The target is a PqqD family protein from Candidatus Schekmanbacteria.

Target sequence: MEKTEEKKERFVFKDLGDELLIYDSQSDNAHFLNGTAKLVFELIQKNCSFDEIEEEIRKKFKVSDDKNVASEIKKTCEDLKTKGLL

Starting nanobody, numbered sequentially along the chain: DVQLVESGGGLVQAGGSLRLSCAASGFTFSDYAMYWGRQAPGKGREWVSGISASGSYAAYASSVKGRFTISRDNAKNTLYLQMNNLKPEDTALYYCVKMANGLFIPGQDDPGYDYWGQGTQVTVSS

The two are predicted to dock like this:
Amino acid sequence: MEKTEEKKERFVFKDLGDELLIYDSQSDNAHFLNGTAKLVFELIQKNCSFDEIEEEIRKKFKVSDDKNVASEIKKTCEDLKTKGLL
Amino acid sequence: DVQLVESGGGLVQAGGSLRLSCAASGFTFSDYAMYWGRQAPGKGREWVSGISASGSYAAYASSVKGRFTISRDNAKNTLYLQMNNLKPEDTALYYCVKMANGLFIPGQDDPGYDYWGQGTQVTVSS
Repeated sequence: MEKTEEKKERFVFKDLGDELLIYDSQSDNAHFLNGTAKLVFELIQKNCSFDEIEEEIRKKFKVSDDKNVASEIKKTCEDLKTKGLL
Repeated sequence: DVQLVESGGGLVQAGGSLRLSCAASGFTFSDYAMYWGRQAPGKGREWVSGISASGSYAAYASSVKGRFTISRDNAKNTLYLQMNNLKPEDTALYYCVKMANGLFIPGQDDPGYDYWGQGTQVTVSS
């Protein structure tokens, strides 16, 4: 067998520390997730609940109790879905 | 009030160069990744190049890699696109885009989608 076909990965990930780069080879497009979106994305991949995601965001970024984190997480999830990443 | 104002477009001969600028205001520029998009007549919007919030990492669409260079000056709240070896197919309206990703402080609400500027026209004659 002379030919080998390599598997083509649609998404290429590069951890930039405070950000995550996601390259989508299908659309020839890239997404940079900032620190909070990066954490949301990673926790969703681990099948964390929405409540668990909110708790981790508040802890890591030391968000005060009076901030409405839930609505921002929902907006982030919707943006990720629109971009085809969820 | 997010504002993105693109400039630097114009008419240029094939093989020529242009440098686009985008002045940003109404948000903490250094907190957000940015990108350039473009729309040619009769076509959908196309992602061109993106840059991380710090400016430490840049990515390019395959059609422009090696010809275009994205950069940013976080002290001046300005995004740049250096376009070299321009081709007729680069003709488009070019948009500066703020990415709407991640958790934001209340009172800095984004609509949940990327925010686009008005655009600056680039026309490459053969």

Every structure and outcome here is a computed prediction, and none has been measured in the lab.

## Design 1: L103K

L103, in the binder's CDR3, rests against target T36 and E72 and makes a backbone hydrogen bond to T36. Lysine here is predicted to be deleterious. The variant has no reliable pose, so its contacts can't be read. A pairing with E72 might look attractive, but the site probably prefers a nonpolar side chain. The starting design remains the incumbent.

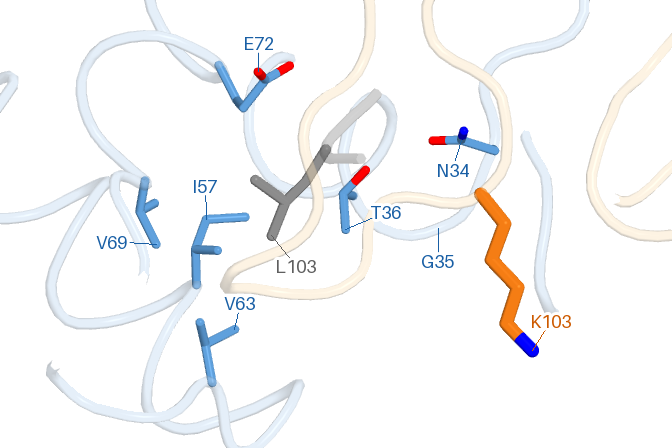
L103K laid onto the earlier pose near target T36, I57 and E72, with the old side chain gray, the new one orange and target residues blue. Throughout, dashed lines are the polar contacts of just the one model drawn; the text goes by what most predictions agree on, which may be fewer bonds.

## Design 2: N101Y/G112Y

Both positions are in CDR3. N101 hydrogen bonds to target N34 through its backbone, while G112 only grazes target K75 and D79. The double change is predicted to bind more tightly and becomes the incumbent.

Y101 keeps the backbone bond, hydrogen bonds to target H31, and lies against H31, L33, L80 and K83, bridging a strand and a helix. Y112 hydrogen bonds to target E72 and leans on E72 and K75. Elsewhere, binder Y35 engages target F32 as binder M99 leaves it. The added buried surface probably helps, though this design can't apportion credit between the tyrosines.

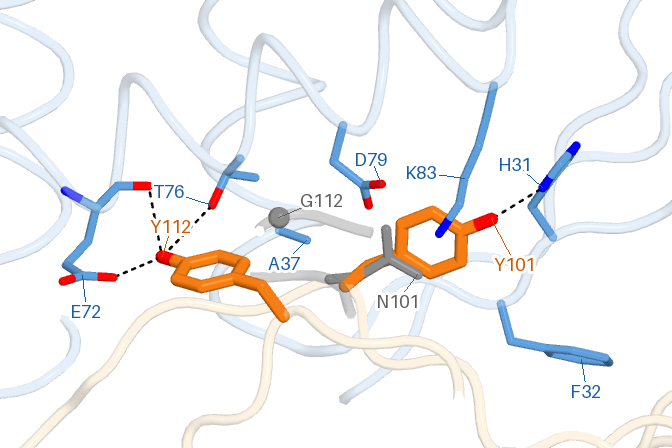
N101Y/G112Y with target H31, F32, E72, D79 and K83.

## Design 3: I105L

I105, in CDR3, touches target T36 and V63. Its isomer leucine is predicted to be beneficial and is carried forward. L105 keeps T36 and trades V63 for F61, while binder P106 picks up V63. Moving the branch point outward may let the loop settle better on this largely nonpolar patch.

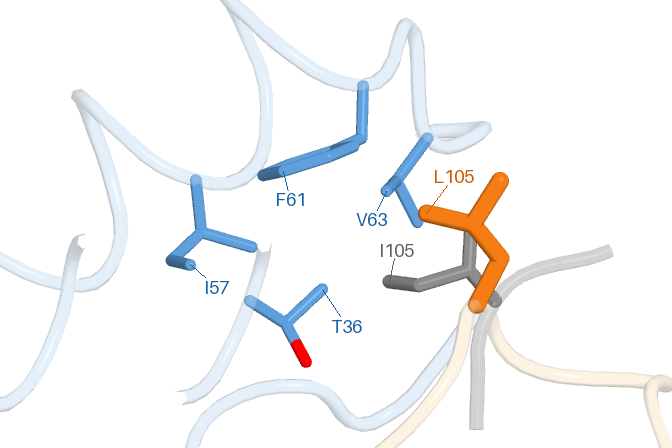
I105L with target T36, I57, F61 and V63.

## Design 4: G107R/Y112M

G107, in CDR3, has no lasting contact with the target, and Y112 sits against target K75 in the incumbent. Together the changes are predicted to be neutral, and neither is kept.

R107 finds no steady partner, and M112 touches target T82. Binder F104 gains target V63, K67 and V69, while binder Y101, L105 and P106 lose F32, F61 and V63, respectively. The loop seems to exchange one set of contacts for a comparable one.

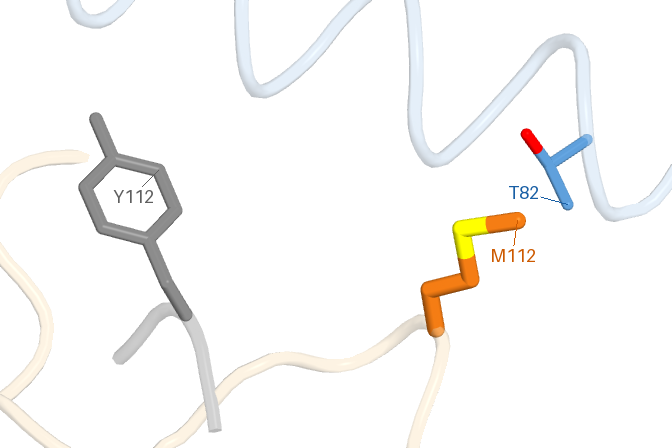
Y112M near target T82, with the old binder laid onto the new pose.

## Design 5: Y35R

Binder Y35, in CDR1, lies against target F32 and hydrogen bonds to its backbone. With arginine, the nanobody is predicted to bind much more weakly, so tyrosine stays.

R35 hydrogen bonds to the backbone of target A30 instead, and binder F104 gains target E72. The likely cost is giving up both the ring contact and the hydrogen bond at F32 while bringing a charge up against the strand.

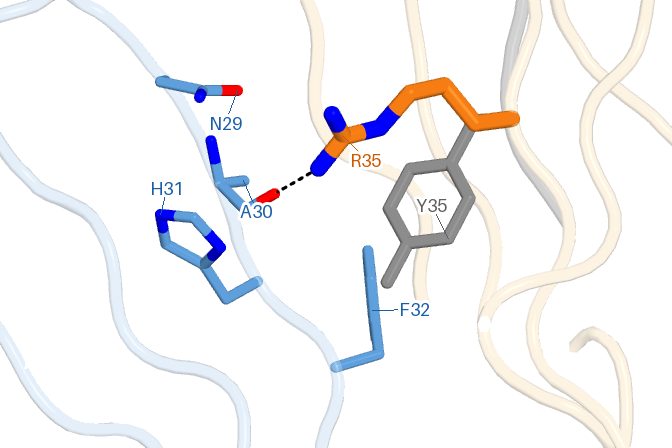
Y35R with target N29, A30, H31 and F32.

## Design 6: Y35W

The same tyrosine, with its hold on target F32, now becomes a larger aromatic. This change is predicted to be deleterious, and the incumbent stands.

W35 touches target N29 and bonds to the A30 backbone, and binder P106 loses target V63. Like arginine, tryptophan misses F32. Aromatic character alone appears insufficient, and tyrosine's size and hydroxyl placement probably both matter.

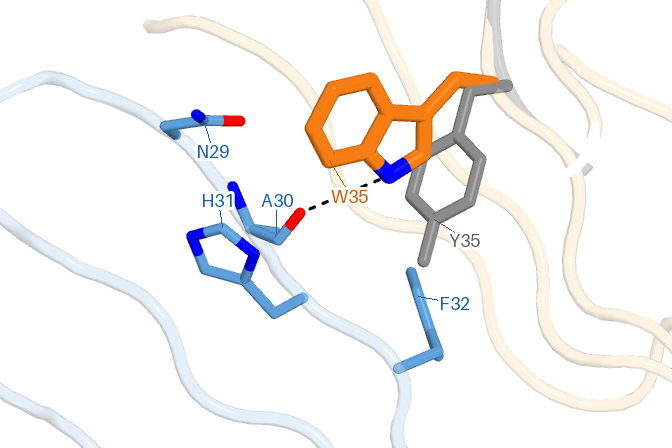
Y35W with target N29, A30, H31 and F32.

## Design 7: D114N

D114, in CDR3, forms a salt bridge with target K83. The asparagine variant is predicted to bind more weakly and is dropped. N114 hardly reaches K83. Since asparagine is nearly the same size as aspartate, the missing negative charge is the likely cause.

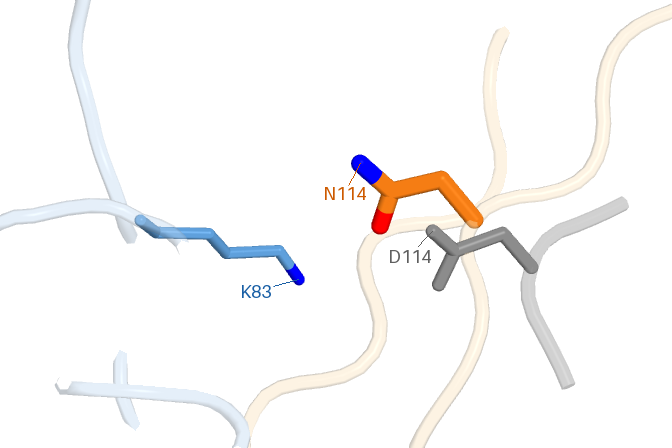
D114N with target K83.

## Design 8: D114G

Here the side chain that pairs with target K83 is removed altogether. Glycine is predicted to be deleterious, so D114 stays.

G114 makes no consistent contact. Binder Y101 shifts from target F32 to D79, binder F104 gains a backbone hydrogen bond to target E72, and binder P106 loses target V63. That rearrangement apparently doesn't repay the lost salt bridge.

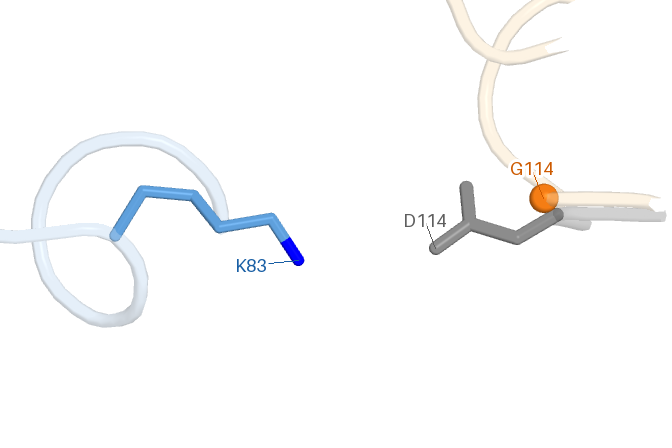
D114G with target K83.

## Design 9: M99R

M99, near the start of CDR3, only brushes target K83. Arginine is predicted to be beneficial, and this design takes over as the incumbent.

R99's own contact doesn't explain the gain, since it puts a positive charge near K83. Further along the loop, binder G102 gains a backbone hydrogen bond to target T76, and binder Y112 bonds to T76 and the E72 backbone. Meanwhile binder Y101, L105 and P106 lose target F32, F61 and V63, respectively. The benefit may be indirect, with CDR3 seated better against the helix.

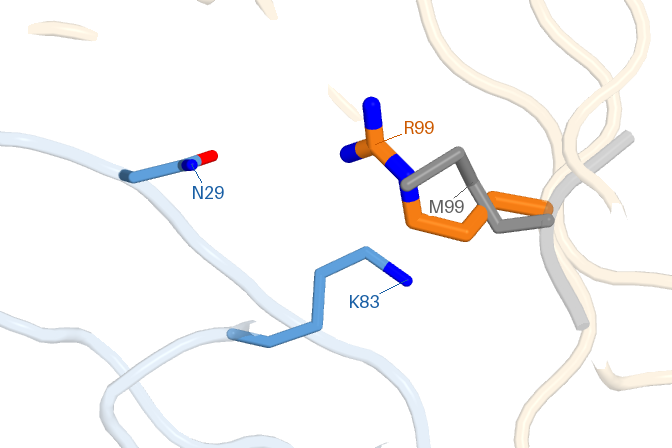
M99R with target N29 and K83.

## Design 10: Y101F/Y112G

Y101 hydrogen bonds to target H31 and N34 and nestles among H31, L33, L80 and K83. Y112 bonds to target E72 and T76 and covers K75, T76 and D79. Changing both is predicted to be deleterious, and the tyrosines are retained.

F101 fills the same site and adds target D79 and L85, but lacks the hydroxyl for H31, which bonds to binder R99 instead. G112 keeps only a glancing contact with K75. Binder F104 also loses its backbone bond to target K67, and binder D110 comes near the like-charged target E72. Either change could be responsible.

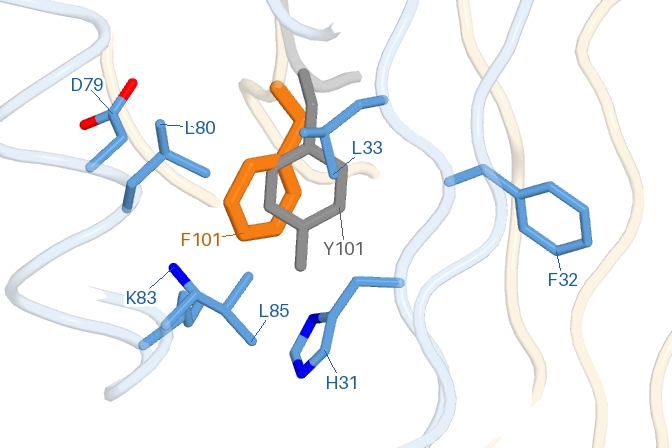
Y101F with target H31, L33, D79, L80, K83 and L85.

## Design 11: Y101N

This change alone restores the starting residue, removing the ring that sits among target H31, L33, L80 and K83. The revertant is predicted to bind more weakly, leaving the incumbent in place.

N101 keeps the backbone bonds to target N34 but loses the side-chain contacts, and binder G102 and Y112 lose their bonds to target T76. New hydrogen bonds from binder R99 to target N29 and A30, and from binder A100 to target K83, don't make up the difference. Y101 therefore seems to contribute in its own right, probably by filling the gap between strand and helix.

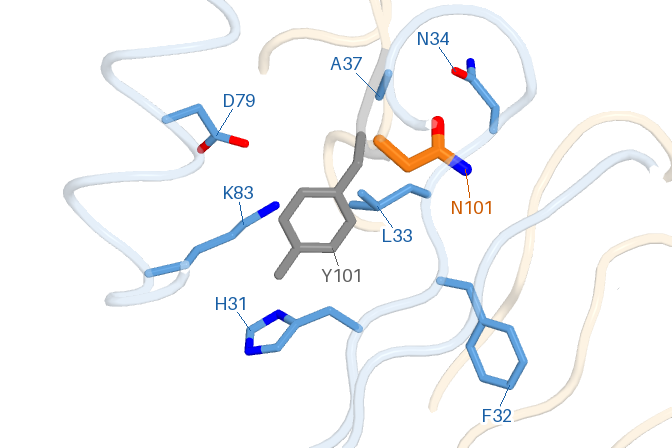
Y101N with target H31, L33, N34, D79 and K83.

## Design 12: Y57F

Binder Y57, in CDR2, lies across target K14, L16 and L21. Removing its hydroxyl is predicted to be neutral, so the incumbent is unchanged. F57 touches the same residues, which suggests that the ring does the work on this mostly hydrophobic surface.

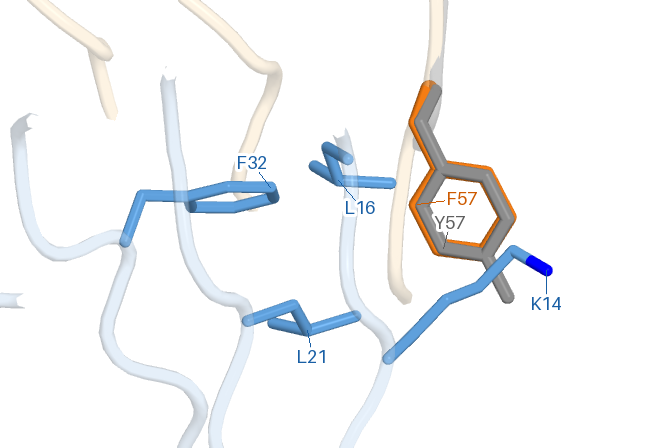
Y57F with target K14, L16, L21 and F32.

## Design 13: L103F

In the incumbent, L103 contacts target T36, I57, E72 and T76, with its backbone bonded to T36. Phenylalanine is predicted to bind about as tightly and isn't adopted.

F103 swaps T76 for I73 and adds a backbone bond to target N34. Binder Y101 moves from target L80 to L85, and binder G102 and F104 lose their backbone bonds to target T76 and K67. Gains and losses seem to cancel. Taken with L103K, this suggests that nonpolar character matters more here than exact shape.

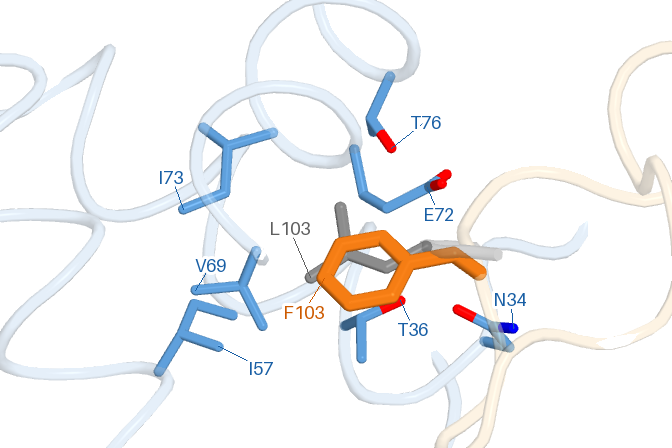
L103F with target N34, T36, I57, E72, I73 and T76.

## Design 14: A100S

A100, in CDR3, makes only a marginal contact with target D79. The change to serine is predicted to be neutral and is left out. S100 is just as peripheral, and its hydroxyl apparently finds no partner on the target.

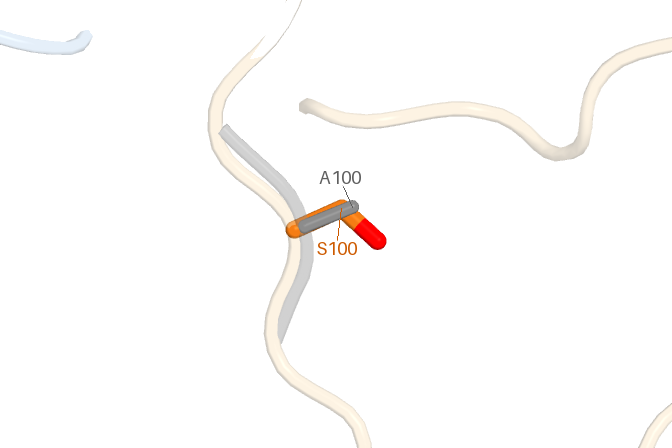
A100S, with no target residue close enough to be drawn.

## Design 15: S52F

Binder S52, in CDR2, sits against target F32. Phenylalanine is predicted to be strongly deleterious, so serine stays.

F52 touches target L16, E19, L20, L21 and F32, and binder A59 gains target L21, but neighboring A53 loses its backbone hydrogen bond to target E19. The ring probably wedges CDR2 out of a close fit. More contacts need not mean a better interface.

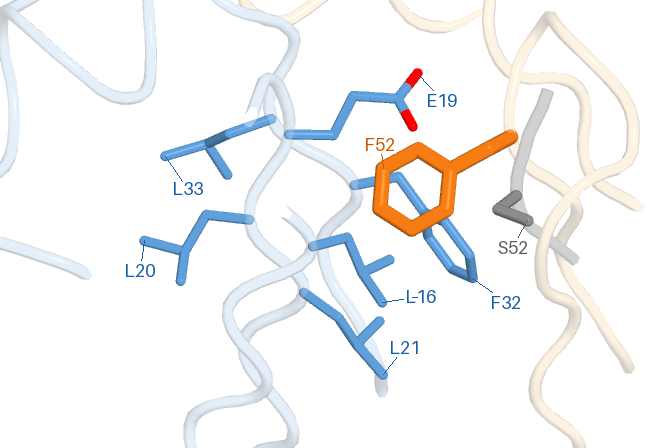
S52F with target L16, E19, L20, L21 and F32.

## Design 16: D114F

The aspartate paired with target K83 is replaced by a large nonpolar residue. This variant is predicted to bind far more weakly and is discarded.

F114 has no stable contact with the target. Binder G102 loses its bond to target T76, while binder F104 gains one to target E72. As with asparagine and glycine, the lost salt bridge is the likely problem, and the bulky ring may also disturb the loop.

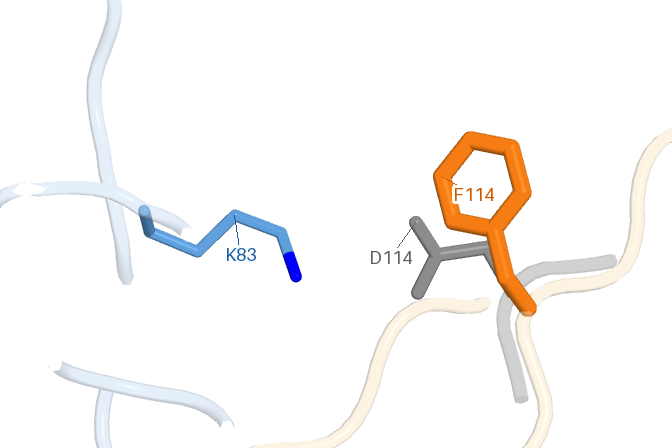
D114F with target K83.

## What the predictions favor

The best design overall is design 9, which carries M99R/N101Y/I105L/G112Y. It has a confidently modelled interface and is predicted to bind much more tightly than the starting nanobody.

Final sequence: DVQLVESGGGLVQAGGSLRLSCAASGFTFSDYAMYWGRQAPGKGREWVSGISASGSYAAYASSVKGRFTISRDNAKNTLYLQMNNLKPEDTALYYCVKRAYGLFLPGQDDPYYDYWGQGTQVTVSS

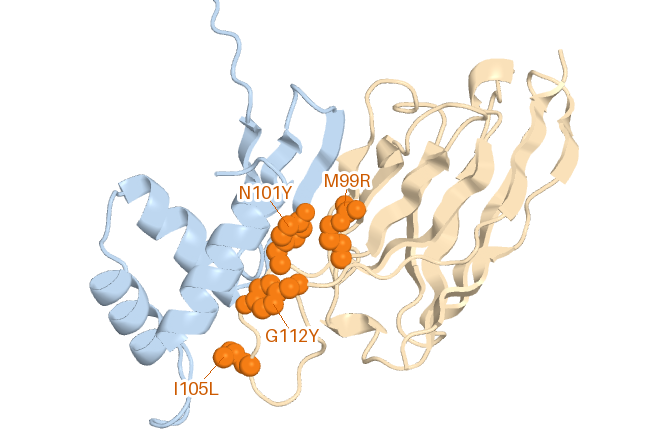
The final complex, with the target pale blue, the binder pale orange and the side chains that differ from the start as orange spheres.

Along the target's strands, the predictions favor binder Y35 against F32, a small residue at binder position 52, and a tyrosine or phenylalanine at 57 over L16 and L21. Framework W47 and S62, never varied here, contact the region around target D28.

Toward the helices, they favor tyrosine at binder position 101 between target H31 and L80, leucine or phenylalanine at 103 beside target T36, and aspartate at 114 for target K83. Y112 hydrogen bonds to target E72 and T76, though its contribution is never isolated. R99 and L105 each help when introduced, perhaps by shaping CDR3, while position 100 accepts alanine or serine.

The changes to avoid are lysine at 103, arginine or tryptophan at 35, bulk at 52, loss of the ring at 101, and loss of the negative charge at 114.